Student: The target is a DUF4314 domain-containing protein from Bacillota: MKLPSKEKLEYLRSFYARGRIVVLGEMKDAQAPPPGTYGEIQGVDDAGNILVRWDNGSCLSLILDVDTFFIVKHRPEDIGK

The starting antibody Fv is: VH: QVQLQESGPGLVKPSETLSLTCTVSGFSISSYFWHWVRQAPGKGLEWLGVILYTGITYYNTPFTSRLTISVDTSKNQFSLKLSSVTAADTAVYYCARMSGGGLEHWGQGTLVTVSS VL: EIVLTQSPDFQSVTPKEKVTITCRASQSVISALHWYQQKPDQSPKLLIKHASTLQSGIPSRFSGSGSGTDFTLTINSLEAEDAATYYCQQGVTEEFTFGQGTKLEIK

A model of the two together, with the target as the first chain:
Amino acid sequence: MKLPSKEKLEYLRSFYARGRIVVLGEMKDAQAPPPGTYGEIQGVDDAGNILVRWDNGSCLSLILDVDTFFIVKHRPEDIGK
Amino acid sequence: QVQLQESGPGLVKPSETLSLTCTVSGFSISSYFWHWVRQAPGKGLEWLGVILYTGITYYNTPFTSRLTISVDTSKNQFSLKLSSVTAADTAVYYCARMSGGGLEHWGQGTLVTVSS
Amino acid sequence: EIVLTQSPDFQSVTPKEKVTITCRASQSVISALHWYQQKPDQSPKLLIKHASTLQSGIPSRFSGSGSGTDFTLTINSLEAEDAATYYCQQGVTEEFTFGQGTKLEIK
């Protein structure tokens, strides 16, 4: 397992900034949220995993090169409200 | 073996709706993101949109008013409709499955010609 | 929208030479940059995921590098069957984009 460089972590933390919204495609974990669950990015840990607070209550991290997800501008309901 | 196969009419008249279906075999459509990509003759790849099996869709911005992607999980299929077509929509249309951020599995593509 | 610009658009190459294709993103995609090979009349084929992860069944002469905005695909001893068009692609945002393509031909 390779830890990201300090420079790569800085880029990851800037791009996967706290407050950005994601939608889950697939996560291979028995505790994974259902596909299509939205979440809010909380940060990036020292291993380069993306910390997420999922709308179903889960806090499982996204593994960048393994899990399937999109960053989106808004949840469907958030536009205008 | 995972296989994707596009099907639908190869000739569409201008102003009509282009309609294609991608049939997935060798595994279930019940997760992942499912994409449509096209390629005009002699041109590069152009992403059209994506659907998750739950019905969540994201479309490339120029197509948002004309494009509908839908899924039928009971048939293990997802589909594309592009309305109000012109000659500029003539292309090979590919369906693809995204895994780990990349498009790992592609259909063989189907040429759709828009001709008056 | 993230625009991917490849260089060169076209290159005529000699077998056994080292070939380098670049892809520049208009904003950082970190390592969410993927490379595809497309031979005439065929579907695209995924070569490399996440800038540098070589896919199963792809010859070891192919490699990828880069992060942020500047990425490189390298073919480290070109073979005749590598004549194809190569595309970079990003998919970290809700809109996927492809580079315009780089066509390699054998002299």
């Amino acid at each position: 397992m390779k830890l990201p460089s300090k420079e790569k972590l800085e880029y990851l933390r800037s791009f996967y900034a706290r407050g950005r919204i994601v939608v889950l495609g697939e996560m291979k974990d028995a505790q994974a949220p259902p596909p299509g669950t939205y979440g809010e990015i909380q940060g990036v840990d020292d291993a380069g995993n993306i910390l997420v607070r999922w709308d179903n209550g889960s806090c499982l991290s996204l593994i960048l090169d393994v899990d399937t997800f999109f960053i989106v501008k808004h949840r469907p309901e958030d536009i205008g409200k | 073996q995972v296989q994707l196969q596009e099907s639908g009419p190869g000739l569409v008249k201008p102003s009509e709706t282009l309609s294609l279906t991608c049939t997935v075999s060798g595994f279930s459509i019940s997760s992942y993101f499912w994409h449509w990509v096209r390629q005009a003759p002699g041109k590069g790849l152009e992403w059209l949109g994506v659907i998750l099996y739950t019905g969540i869709t994201y479309y490339n911005t120029p197509f948002t008013s004309r494009l509908t992607i839908s899924v039928d999980t009971s048939k293990n299929q997802f589909s594309l409709k592009l309305s109000s077509v012109t000659a500029a929509d003539t292309a090979v249309y590919y369906c693809a499955r995204m895994s780990g951020g990349g498009l790992e599995h592609w259909g063989q593509g189907t040429l759709v010609t828009v001709s008056s | 929208e993230i625009v991917l610009t490849q260089s060169p658009d076209f290159q005529s190459v000699t077998p056994k030479e080292k070939v380098t294709i670049t892809c520049r993103a208009s904003q950082s995609v970190i390592s969410a940059l993927h490379w595809y090979q497309q031979k005439p009349d065929q579907s695209p084929k995924l070569l490399i995921k996440h800038a540098s992860t070589l896919q199963s069944g792809i010859p070891s002469r192919f490699s990828g590098s880069g992060s942020g905005t500047d990425f490189t695909l390298t073919i480290n001893s070109l073979e005749a069957e590598d004549a194809a068009t190569y595309y970079c692609q990003q998919g970290v945002t809700e809109e996927f984009t492809f580079g315009q393509g780089t066509k390699l031909e054998i002299k």

Everything said here about structures and binding comes from computational prediction, not measurement.

Numbering sequentially along the heavy chain (HC) and light chain (LC), would asparagine in place of LC His50 improve our hit?

Tutor: No, it's predicted to be a lateral change. Histidine rests against target Asp65 and hydrogen-bonds to it. Asparagine keeps the contact without the bond, which suggests that bond is dispensable. The starting design remains the running best.

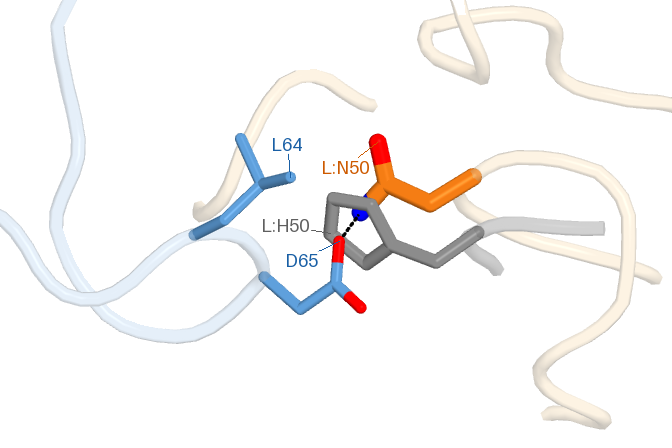
Asparagine in place of LC His50 near target Leu64 and Asp65, with the old side chain gray, the new one orange and target residues blue. Here and below, any dashes link polar atoms that lie close in one sampled model; the description keeps to bonds found in a majority of the models.

Student: Does threonine in place of HC Leu52 weaken the interaction?

Tutor: Yes, the predicted interaction weakens. Leucine only grazes target Leu24, Gly25, Pro35 and Gly36, yet with threonine the antibody cannot be placed reliably. Such light contacts don't explain the loss.

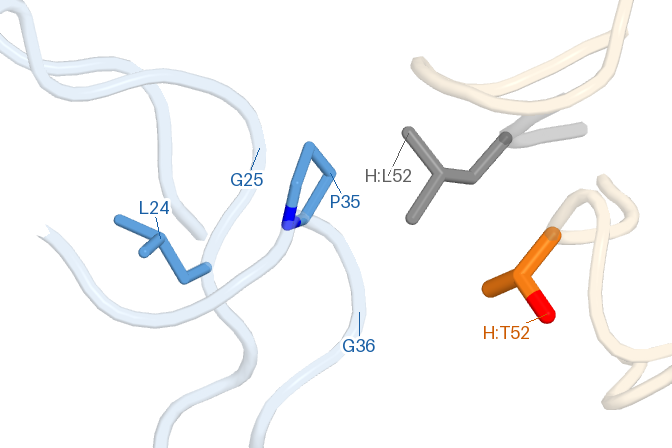
Threonine in place of HC Leu52, with target Leu24, Gly25, Pro35 and Gly36.

Student: Would isoleucine in place of both HC Phe33 and LC Phe96 make the binder better?

Tutor: Probably not; it looks worse. Both rings lie against target Phe70, and HC Phe33 also meets target Leu24, Gly25 and Thr68. Without them, no dependable binding arrangement emerges. Branched side chains may cover this patch less well than flat rings, though neither mutation is isolated.

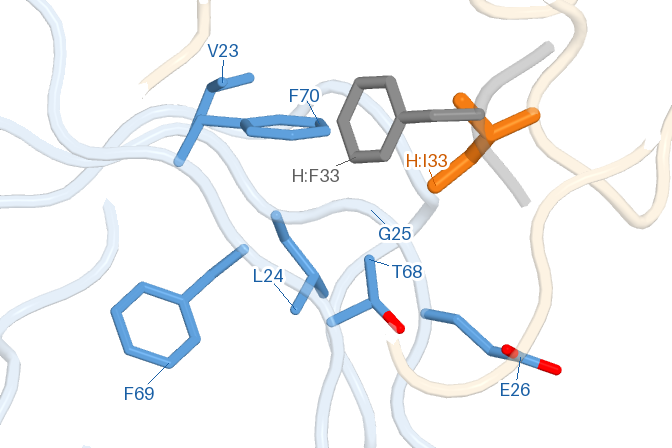
Isoleucine in place of HC Phe33, with target Leu24, Gly25, Thr68 and Phe70.

Student: Do threonine in place of HC Val50 and tryptophan in place of LC His50 make this binder stickier?

Tutor: No, about equally sticky in the prediction. Threonine only brushes target Phe70, where valine sits snugly. Tryptophan lies against target Leu64 and Asp65 without histidine's hydrogen bond, and HC Phe33 loses target Leu24. The effects may be small or may cancel.

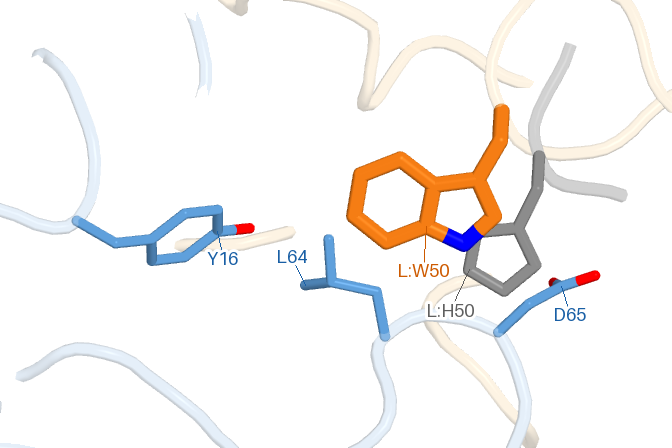
Tryptophan in place of LC His50, with target Tyr16, Leu64 and Asp65.

Student: Would a candidate with asparagine in place of HC Phe33 and isoleucine in place of LC Phe96 improve our hit?

Tutor: No, it's a large predicted setback. Both rings around target Phe70 are gone again, and the antibody's placement is uncertain. Only HC position 33 differs from the double-isoleucine candidate, so a small polar side chain seems even less suitable there.

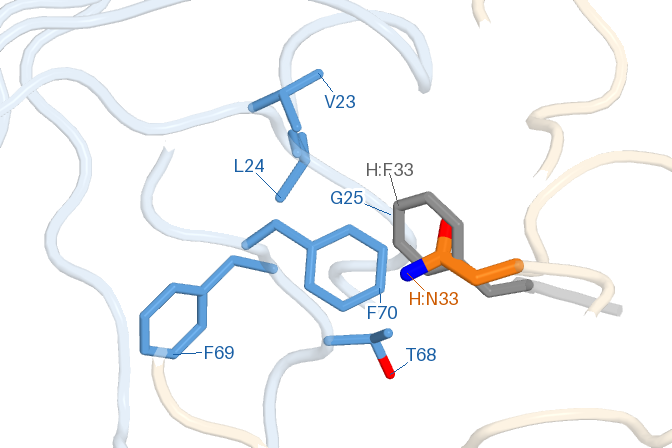
Asparagine in place of HC Phe33, with target Leu24, Gly25, Thr68 and Phe70.

Student: Does tyrosine in place of both HC Leu52 and HC Gly100 weaken the interaction?

Tutor: Yes, it is expected to. The leucine skims the area around target Pro35, and the glycine skims target Asp65 through Thr68. Bulky rings might crowd either spot, but there is no trustworthy modelled complex to show it.

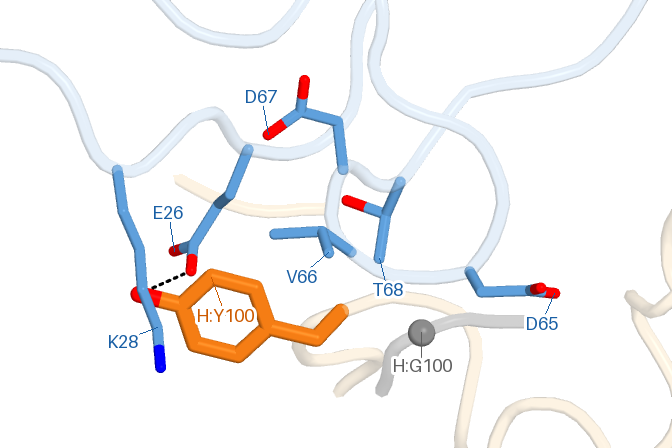
Tyrosine in place of HC Gly100, with target Glu26 and Asp65 through Thr68.

Student: Would glycine in place of HC Ser31 and tryptophan in place of HC Phe33 make the binder better?

Tutor: Probably, yes, and this becomes the running best. Tryptophan covers target Val23, Gly25 and Phe70 and hydrogen-bonds to the backbone of target Leu24, which phenylalanine's ring cannot do. Glycine gives up a faint contact with target Glu26. HC Tyr32 also lets go of that glutamate, and HC Tyr53 eases off target Pro35. Tryptophan plausibly outweighs these losses, but this pair alone cannot assign credit.

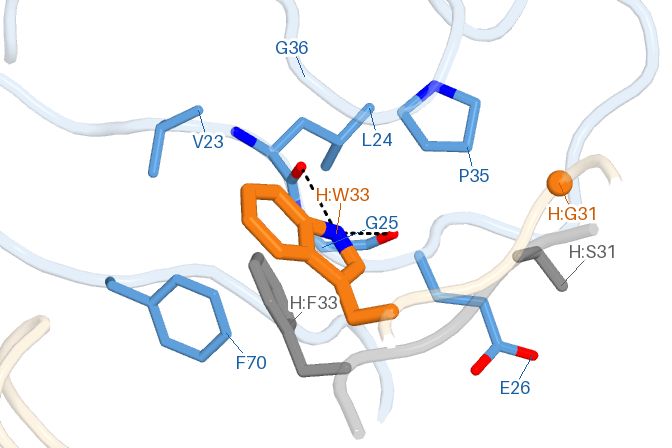
Tryptophan in place of HC Phe33 and glycine in place of HC Ser31, with target Val23 through Glu26, Pro35 and Phe70.

Student: Does alanine in place of LC Glu94 make this binder stickier?

Tutor: Yes, it is predicted to be far stickier, and the mutation is carried forward. Glutamate leans on target Val72, whereas alanine settles against target Phe70, which HC Trp33 now leaves. A methyl group probably suits this greasy strand better than a charged group that prefers water.

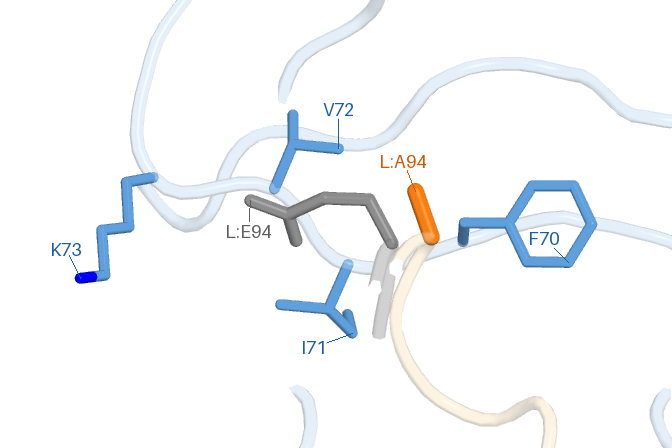
Alanine in place of LC Glu94, with target Phe70 through Lys73.

Student: Would histidine in place of LC Val92 and valine in place of LC Ala94 improve on the running best?

Tutor: No, the prediction is a major setback. Histidine still meets target Phe15, but the backbone hydrogen bond to target Ile71 disappears. The new valine keeps target Phe70. Elsewhere, HC Met98 gains target Gly25, while HC Ile56 loses target Gly36 and LC Ile30 loses target Leu64. Extra bulk at either position may shift the antibody.

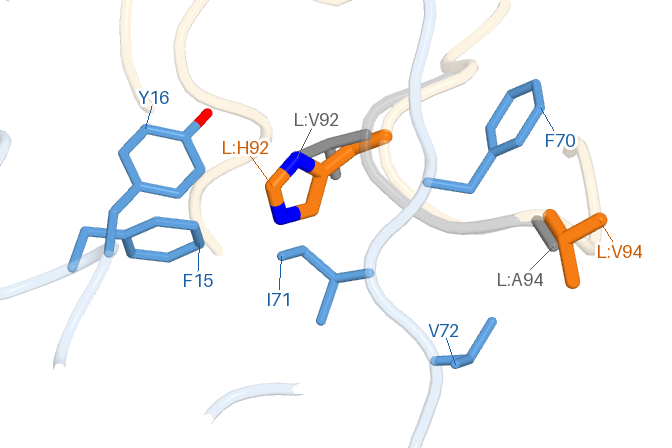
Histidine in place of LC Val92 and valine in place of LC Ala94, with target Phe15, Phe70 and Ile71.

Student: Do glutamine in place of HC Gly101 and phenylalanine in place of LC Ser28 weaken the interaction?

Tutor: Yes, the computed interaction is far weaker. Glycine's backbone hydrogen bond to target Thr68 gives way to contacts with target Thr68 and Phe70 and a bond to the target's Phe69 backbone. Phenylalanine touches target Tyr11 but cannot replace serine's hydrogen bond to it. HC Gly100 also loses its backbone bond to target Glu26, and HC Ile56 and HC Met98 shed contacts. The new packing apparently fails to repay these losses, whichever mutation causes them.

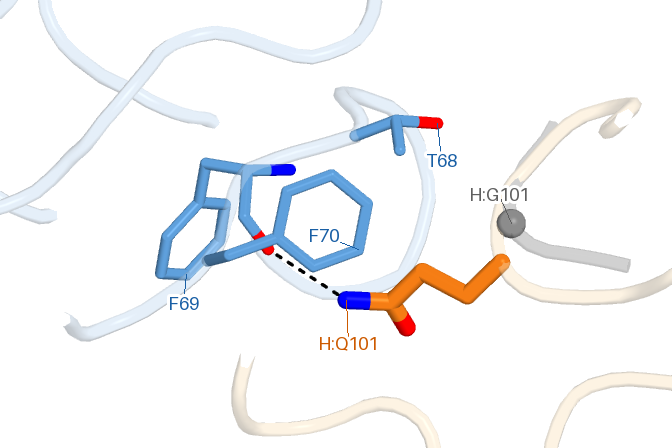
Glutamine in place of HC Gly101, with target Thr68, Phe69 and Phe70.

Student: Would phenylalanine back in place of HC Trp33 make the binder better?

Tutor: Probably not; it looks far worse. Phenylalanine touches target Gly25 and Phe70, but loses target Val23 and the hydrogen bonds to the target backbone at Leu24 and Gly25. This isolates tryptophan's value, which likely comes from its broader ring and its NH donor.

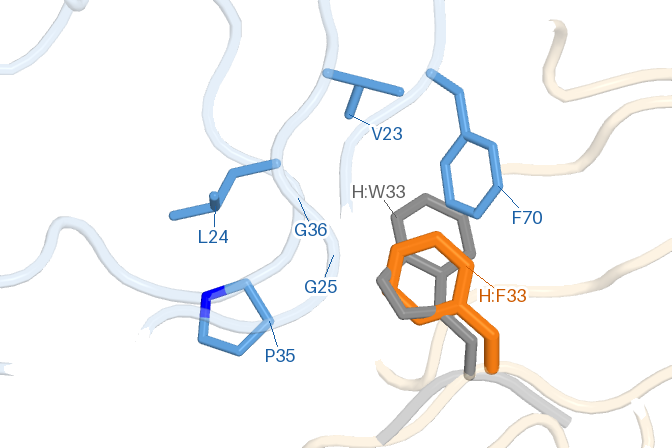
Phenylalanine in place of HC Trp33, with target Val23, Leu24, Gly25 and Phe70.

Student: Do tyrosine in place of HC Leu52 and valine in place of LC Ile30 make this binder stickier?

Tutor: No, much less sticky as modelled. Tyrosine sits against target Pro35, as leucine does in the running best, but HC Trp33 loses target Val23. The shorter valine keeps target Tyr11, Phe15, Tyr16 and Leu64 while missing Leu12. Either mutation could be responsible.

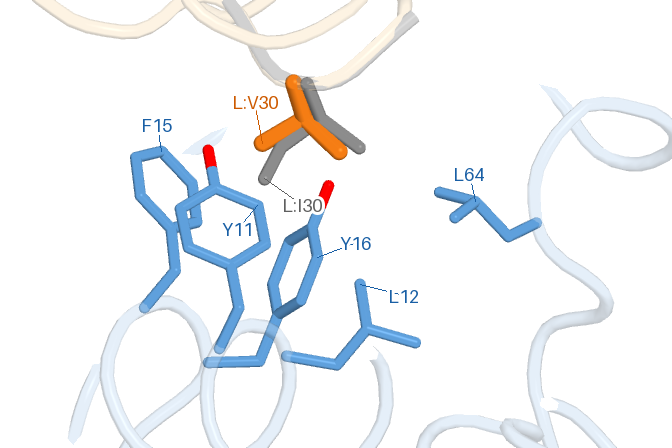
Valine in place of LC Ile30, with target Tyr11, Leu12, Phe15, Tyr16 and Leu64.

Student: Would leucine in place of HC Tyr58 and glycine in place of LC Ser28 improve our hit?

Tutor: No, a large setback is predicted. Removing both hydroxyls costs the hydrogen bonds to target Tyr38 and Tyr11, and tyrosine's contact with target Val72 goes too. LC Ala94 gains a backbone bond to target Ile71 but leaves target Phe70, while HC Met98 and HC Gly101 release target Thr68. One or both hydroxyls may help position the antibody.

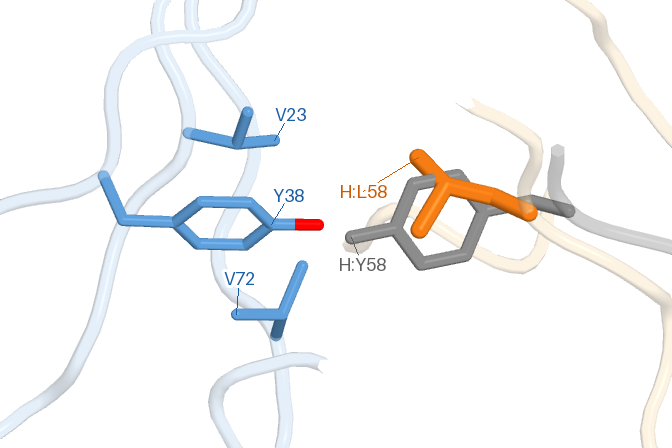
Leucine in place of HC Tyr58, with target Val23, Tyr38 and Val72.

Student: Does tryptophan in place of LC Val92 weaken the interaction?

Tutor: Yes, it greatly weakens the predicted interaction. The backbone bond to target Ile71 survives, but the side chain leaves target Phe15 for Tyr16 and Ile71. A compact fit against that phenylalanine seems to matter beyond the backbone pairing.

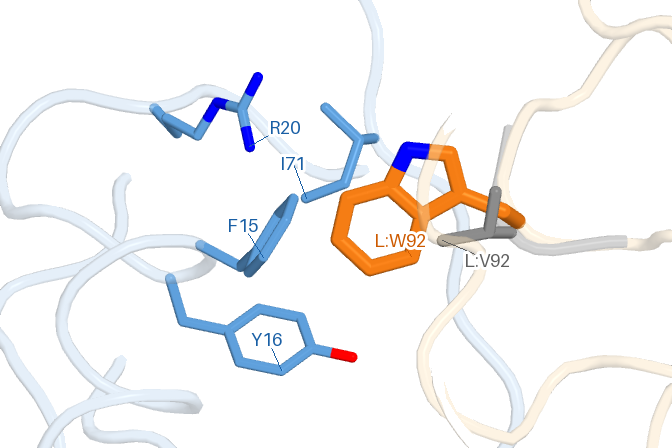
Tryptophan in place of LC Val92, with target Phe15, Tyr16, Arg20 and Ile71.

Student: Would histidine in place of HC Trp34 and valine in place of LC Ile30 make the binder better?

Tutor: Probably, yes, and both join the running best. Neither residue at HC position 34 makes lasting contact with the target. Valine keeps target Tyr11, Phe15 and Tyr16 but drops Leu12 and Leu64, so the contacts don't explain the gain. Valine also appears in a losing pair, so it cannot simply take the credit.

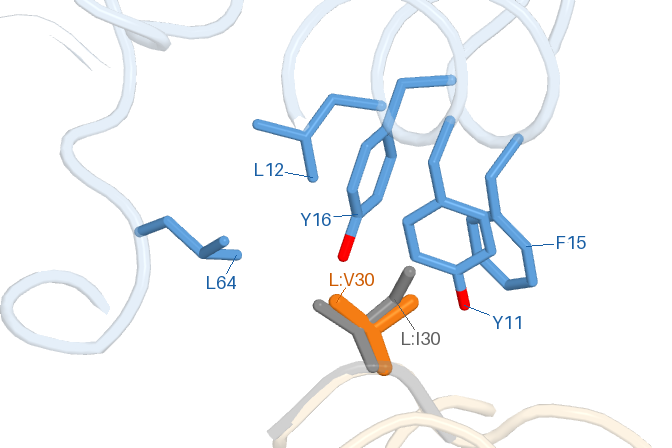
Valine in place of LC Ile30, with target Tyr11, Leu12, Phe15, Tyr16 and Leu64.

Student: Does glutamate in place of HC Tyr53 make this binder stickier?

Tutor: No, it is modelled as about equally sticky and isn't kept. Tyrosine only grazes target Pro34 and Pro35, and glutamate finds no steady partner. HC Trp33 gains target Gly36, and HC Tyr59 and HC Thr64 reach target Lys81, with no evident benefit.

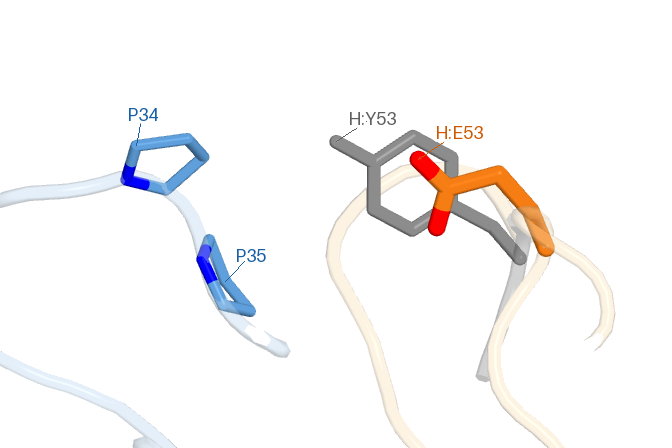
Glutamate in place of HC Tyr53, with target Pro34 and Pro35.

Student: Which candidate is best overall?

Tutor: The one carrying HC Gly31, HC Trp33, HC His34, LC Val30 and LC Ala94. It is predicted to be far better than the start, with a confidently modelled interface: VH: QVQLQESGPGLVKPSETLSLTCTVSGFSISGYWHHWVRQAPGKGLEWLGVILYTGITYYNTPFTSRLTISVDTSKNQFSLKLSSVTAADTAVYYCARMSGGGLEHWGQGTLVTVSS VL: EIVLTQSPDFQSVTPKEKVTITCRASQSVVSALHWYQQKPDQSPKLLIKHASTLQSGIPSRFSGSGSGTDFTLTINSLEAEDAATYYCQQGVTAEFTFGQGTKLEIK

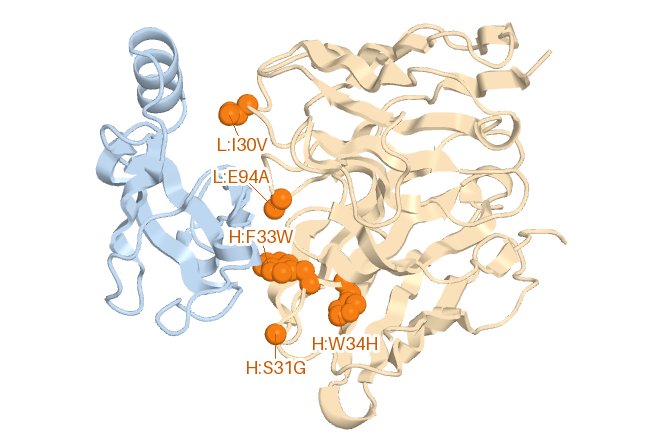
The whole final complex, with the target pale blue, the binder pale orange and side chains that differ from the start as orange spheres.

Student: What does this target want from a binder?

Tutor: The predictions most clearly favor tryptophan at HC 33, covering the target's Val23 to Gly25 strand and bonding to its backbone, and small, uncharged alanine at LC 94 against target Phe70. They also favor compact valine at LC 92, touching target Phe15 while its backbone pairs with target Ile71, and leucine at HC 52 beside target Pro35.

Less directly, paired mutations support keeping LC Phe96 against target Phe70, hydroxyls at HC Tyr58 and LC Ser28 for target Tyr38 and Tyr11, and glycines at HC 100 and 101, whose backbones bond to target Glu26 and Thr68. A branched hydrophobic residue at LC 30 meets the target's Tyr11, Phe15 and Tyr16, while LC 50 and HC 53 appear tolerant of change.

The predictions disfavor a smaller residue at HC 33, glutamate at LC 94, and added bulk at LC 92 or, less certainly, at those glycines.